Fitting a helical minibinder to a DUF393 protein

Exposed tryptophans, phenylalanines and leucines pose a chemical problem: a binder must cover their oily surfaces closely while accommodating the charged groups beside them. Such a site lies on our target, a DUF393 domain-containing protein from Alphaproteobacteria. Nothing here is measured; all structures and binding outcomes are computed.

Target sequence: MPQLTIWYNTRCPVCDAGIDWQRNKLLALVKSGRIAFKDINEQPEALAAFGADVDDVRRRLHATDEDGQLITGADVALLLWKLTPGEGWLATLLGNRVLRPLTRFGYDRFADVLFAWNKRKGHW

Starting binder, 80 residues: GVKEEIKSLFLFFYLLFSLLSKLRIITLKLEIKEDEENDKYGEEEKERRREEKIKGIFEALESMKQMKDFYKFFMREAEQ

The binder meets the target with two helices. Each trial alters the incumbent, the best design so far, and its substitutions carry forward only if the variant ranks higher.

Does F to N at position 13, in the first helix, give a binder at least as good as the incumbent?

Prediction: Yes, it roughly matches it. The phenylalanine lies against target F110, whereas asparagine finds no lasting partner. Binder I6 also loses F110, while binder E77 gains target P13. This aromatic contact appears dispensable.

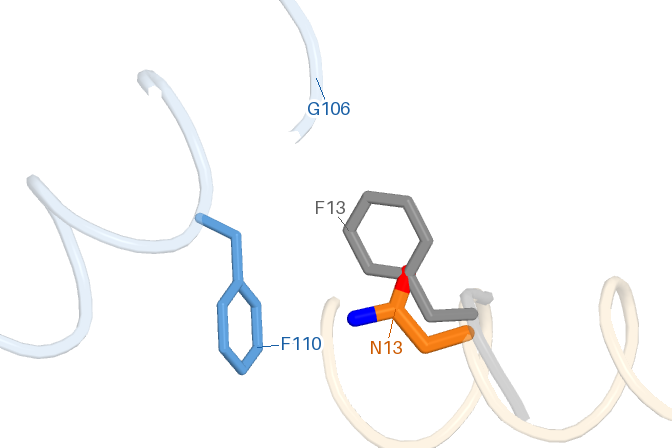
F to N at position 13 near target G106 and F110, with the old side chain gray, the new one orange and target residues blue. Each close-up shows one of several predicted models, with close polar atoms joined by dashes; some don't hold up in repeat predictions, and the text doesn't count them.

Is binding better after R to M at position 24 and D to T at position 69?

Prediction: No, it is far worse. In the incumbent, R24 rests on target W89 and D69 on target W21. The variant cannot be placed reliably, so contacts cannot tell us which substitution is responsible.

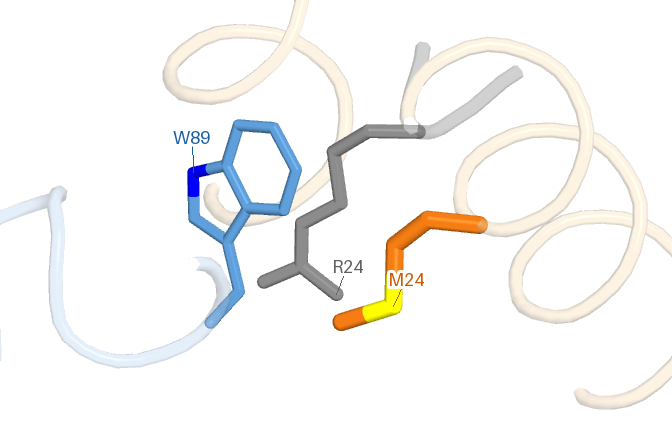
R to M at position 24, beside target W89.

What would you anticipate from A to Y at position 78, late in the second helix?

Prediction: A large decline. Alanine only grazes target W117, and the tyrosine variant has no dependable pose. There may be too little room for a ring here.

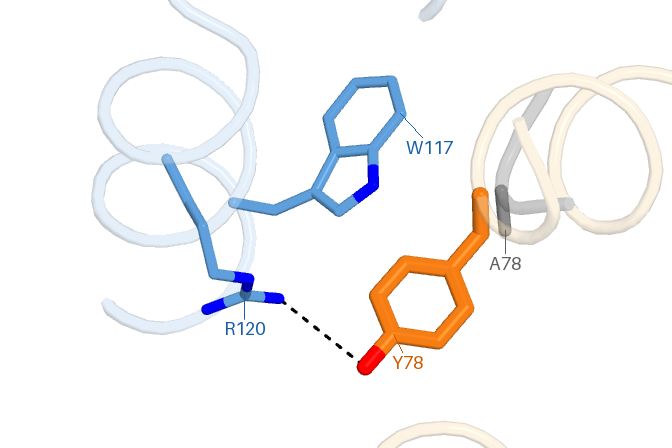
A to Y at position 78, with target W117 and R120.

Is L to V at position 20, in the first helix, enhancing, neutral or detrimental?

Prediction: Detrimental. Leucine spans target W89 and L93, but valine reaches only W89. The shorter side chain probably covers less of this hydrophobic patch.

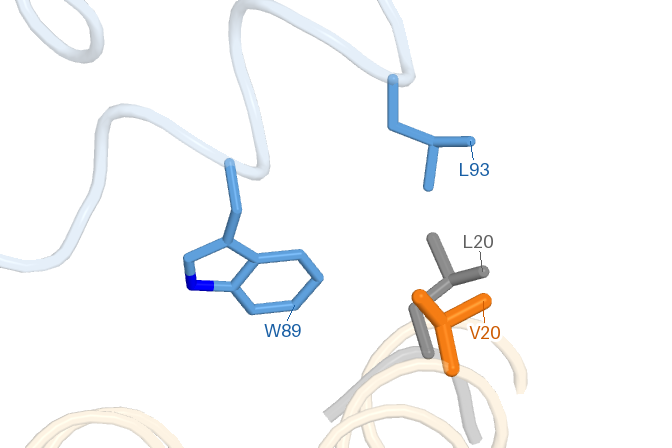
L to V at position 20, with target W89 and L93.

Compared with the incumbent, do R to P at position 24 and Q to E at position 80 improve binding?

Prediction: No, binding declines sharply. The incumbent sets R24 against target W89, and its terminal Q80 makes a backbone hydrogen bond with target K121. The variant's placement is uncertain. Proline may distort the first helix, although its effect cannot be separated from the glutamate's.

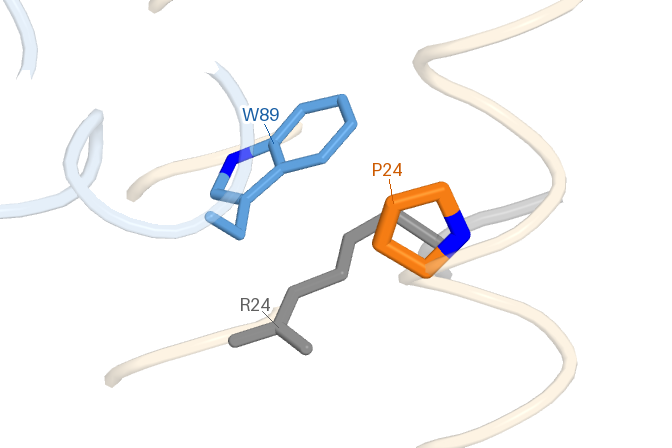
R to P at position 24 near target W89, with the variant laid onto the earlier design's pose.

How does affinity change with L to Y at position 20?

Prediction: It falls steeply. The binder adopts a different pose, in which tyrosine leaves target W89 and L93, lies against target W21 and hydrogen-bonds to target N24. Taken with valine, this suggests a position that suits leucine's size and shape.

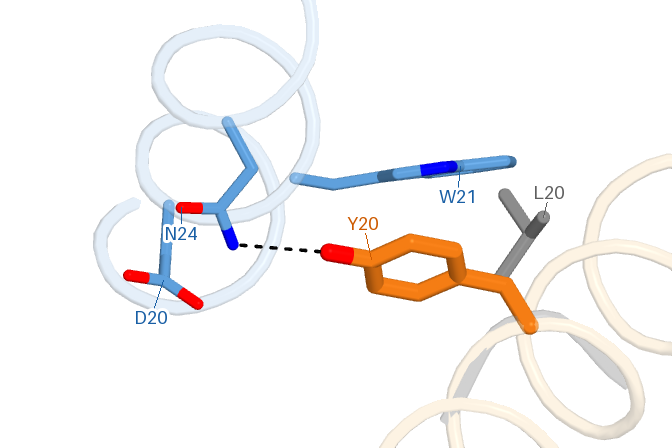
L to Y at position 20 with target D20, W21 and N24, the old binder laid onto the new pose.

Does D to G at position 69, in the second helix, at least equal the incumbent?

Prediction: Yes, it is about level. Aspartate's contact with target W21 dwindles to a graze at no evident cost. That casts suspicion on the loss of binder R24 in the earlier paired trial, though threonine at 69 need not behave like glycine.

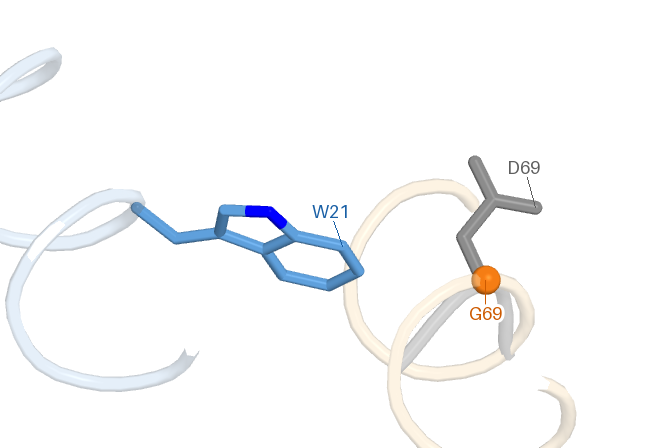
D to G at position 69, beside target W21.

Is binding better after S to Y at position 21, in the first helix?

Prediction: Yes, far better. Serine hardly reaches target W89, whereas tyrosine settles against it. Binder F17 also gains target W81 and L94, while binder D69 loses target W21. The larger ring plausibly buries more tryptophan surface and seats the helix more snugly. This variant becomes the incumbent.

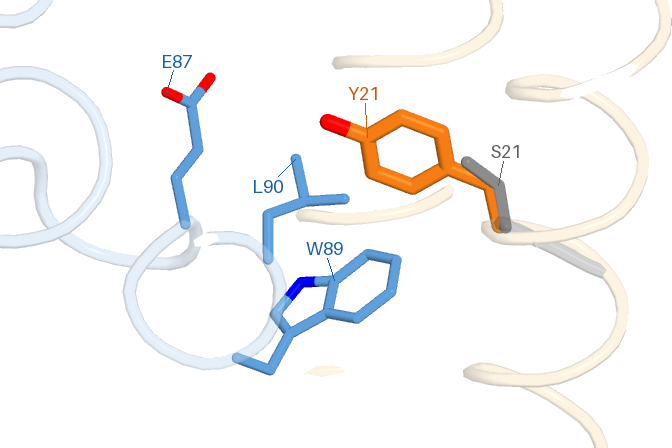
S to Y at position 21, with target E87, W89 and L90.

What would you expect from Q to M at position 66 with Q to Y at position 80?

Prediction: Essentially no change. Position 66, in the second helix, trades a hydrogen bond to target K25 for nonpolar contact with target W21. The backbone bond from position 80 to target K121 survives, and binder E77 adds another. These gains may offset binder F70 losing target G18 and binder F73 losing target P13 and A17.

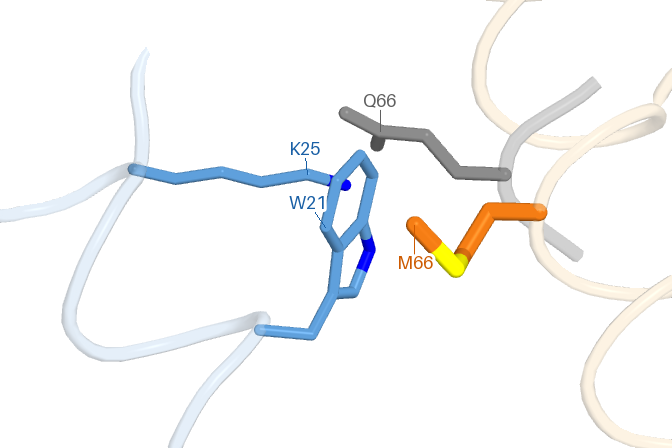
Q to M at position 66, with target W21 and K25.

How would you classify S to N at position 63 with F to Q at position 74, both in the second helix: enhancing, neutral or detrimental?

Prediction: Enhancing. Serine only skims target K25 and E87, but the longer asparagine hydrogen-bonds to K25, replacing binder Q66 in that role. Glutamine at 74 gives up most of phenylalanine's contact with target V14, while binder M67 gains target W21 and binder E77 gains target P13. Neither substitution can be credited alone, and both join Y21 in the new incumbent.

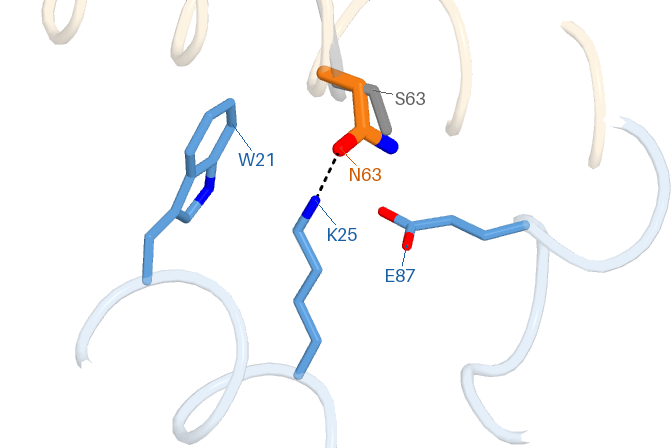
S to N at position 63, with target W21, K25 and E87.

Against this incumbent, does I to M at position 6, early in the first helix, improve binding?

Prediction: No, binding is on a par. Flexible methionine keeps isoleucine's contacts with target V113, L114 and W117 and adds F110. Target R109 gains a salt bridge with binder E5 and contact with binder L9. The added contacts bring no predicted advantage.

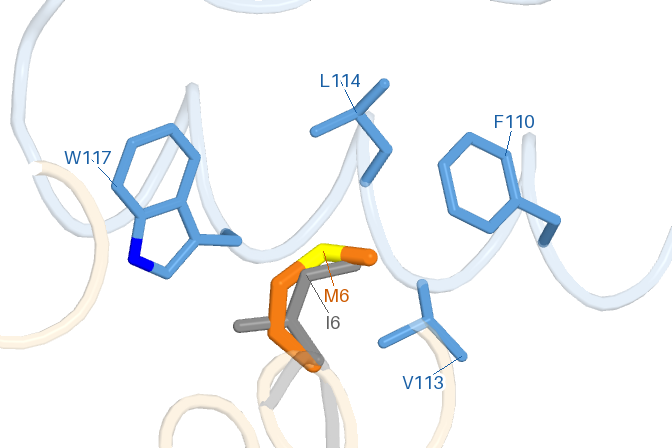
I to M at position 6, with target F110, V113, L114 and W117.

What happens to affinity with K to A at position 3 and Y to F at position 21?

Prediction: It holds steady. Either residue at 3 merely brushes target W117. Phenylalanine keeps the contact with target W89, and binder I6 regains target F110. The ring at 21 therefore seems to matter more than its hydroxyl.

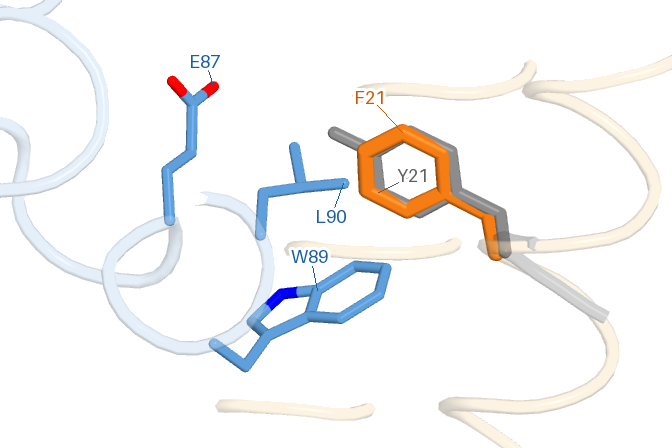
Y to F at position 21, with target E87, W89 and L90.

With E to D at position 77 and Q to F at position 80, is the binder at least as good as the incumbent?

Prediction: No, it falls far short. The shorter aspartate loses glutamate's contacts with target P13 and W117. Phenylalanine leans on W117, but the backbone bond to target K121 disappears, and binder F73 leaves target P13 and A17. Either substitution could be unseating the end of the second helix.

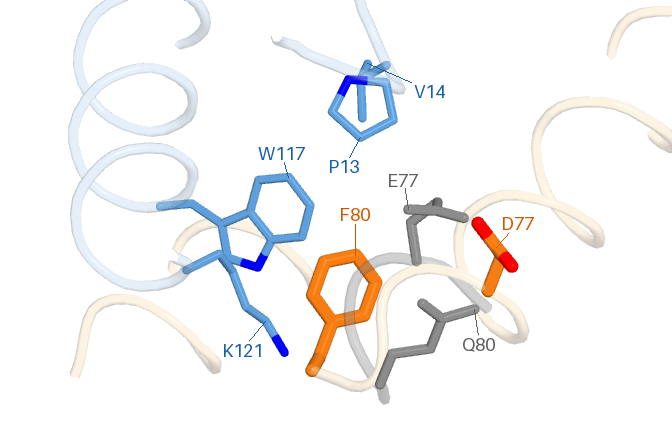
E to D at position 77 and Q to F at position 80, with target P13, V14, W117 and K121.

Is binding better after E to D at position 5 and E to I at position 77?

Prediction: Not better; about unchanged. Position 5 stays at the fringe of target V113. Isoleucine keeps glutamate's contacts with target P13 and W117, suggesting that nonpolar bulk matters more than charge at 77.

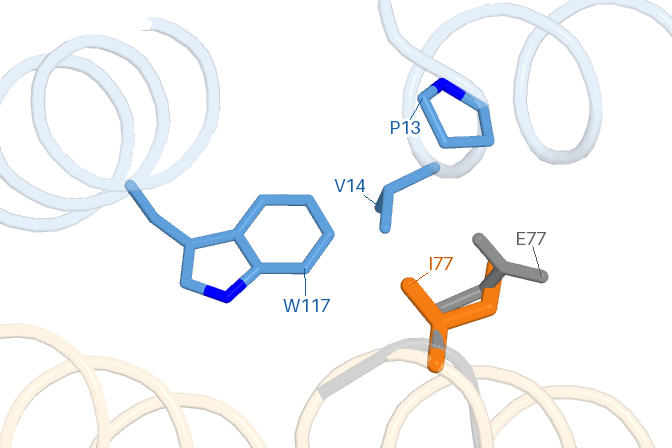
E to I at position 77, with target P13, V14 and W117.

If you try E to N at position 59, in the second helix, what do you anticipate?

Prediction: Essentially no change. Glutamate only grazes target loop residue G86, and asparagine just as lightly meets target P85 and G86. The charge seems to contribute little at this edge.

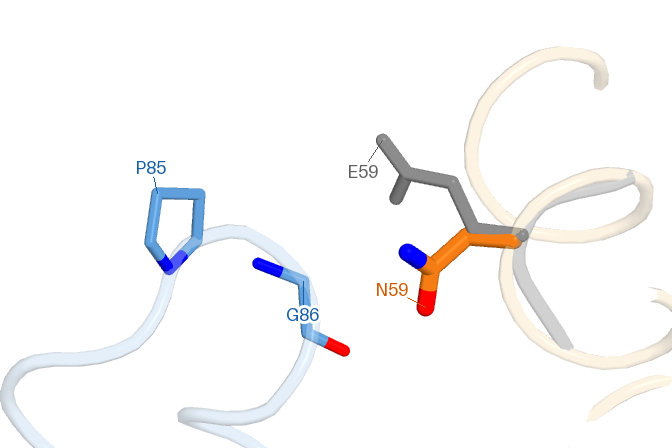
E to N at position 59, with target P85 and G86.

Is F to W at position 73, in the second helix, enhancing, neutral or detrimental?

Prediction: Neutral. The larger ring retains target P13 and A17 and adds V14, while binder E77 loses P13. The gain and loss may cancel.

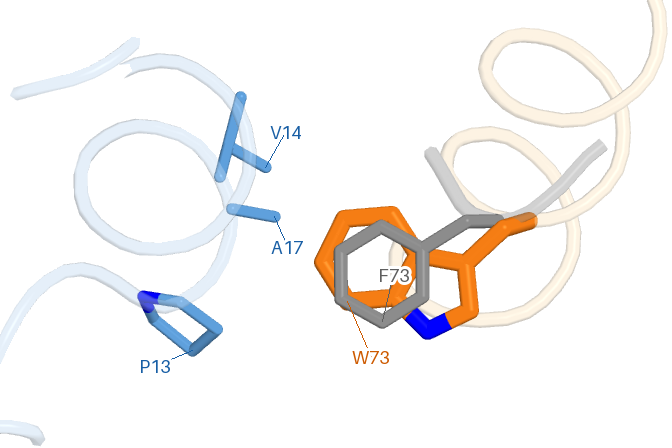
F to W at position 73, with target P13, V14 and A17.

Do I to L at position 6 and L to Q at position 9 improve on the incumbent's binding?

Prediction: No, binding is comparable. Position 6 still meets target V113, L114 and W117, and glutamine keeps leucine's contacts with target F110 and V113, perhaps through its methylene groups. Elsewhere, binder L20 gains target L93 and binder E77 loses W117.

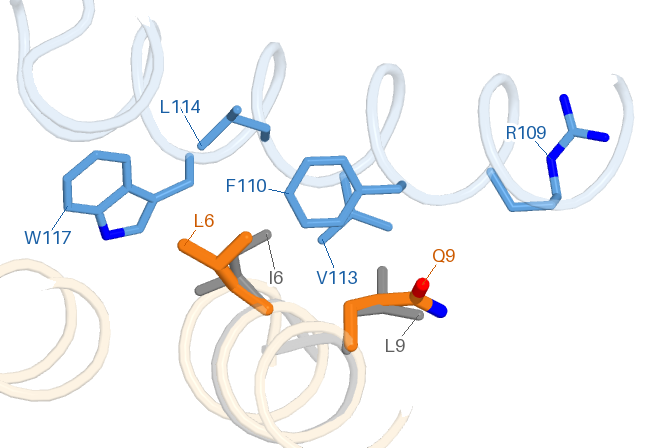
I to L at position 6 and L to Q at position 9, with target R109, F110, V113, L114 and W117.

The best design overall carries S to Y at position 21, S to N at position 63 and F to Q at position 74. It ranks far above the start, and its interface is predicted with confidence.

Final sequence: GVKEEIKSLFLFFYLLFSLLYKLRIITLKLEIKEDEENDKYGEEEKERRREEKIKGIFEALENMKQMKDFYKFQMREAEQ

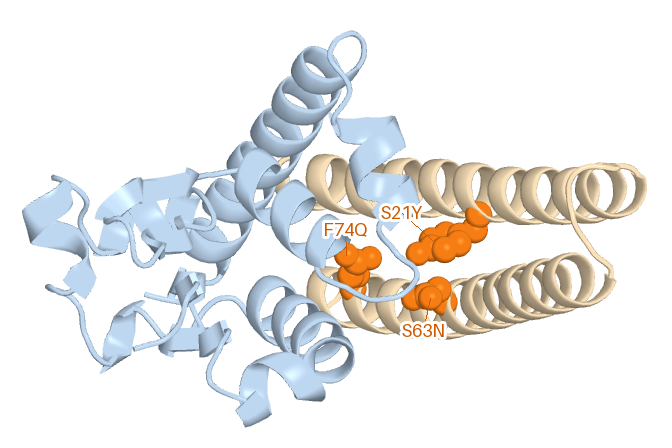
The final complex, with the target pale blue, the binder pale orange and side chains that differ from the start as orange spheres.

The predictions favor a first helix that covers the target's hydrophobic patch around W89, with an aromatic ring at binder position 21, leucine at 20 and F17 against target W81, L90 and L94. Binder R24 is worth keeping, although it is never changed alone. At the helix's other end, they favor a medium nonpolar side chain at 6 against target V113, L114 and W117, while positions 9 and 13 tolerate amides.

On the second helix, the favored design sets Q66, M67 and F70 around target W21 and offers N63 to target K25, with Q74 accompanying it. It keeps an aromatic at 73, glutamate or isoleucine at 77 to reach target P13 and W117, and a terminal backbone bond to target K121. The predictions argue against valine or tyrosine at 20, tyrosine at 78, the paired substitutions that remove R24, and aspartate at 77 combined with phenylalanine at 80.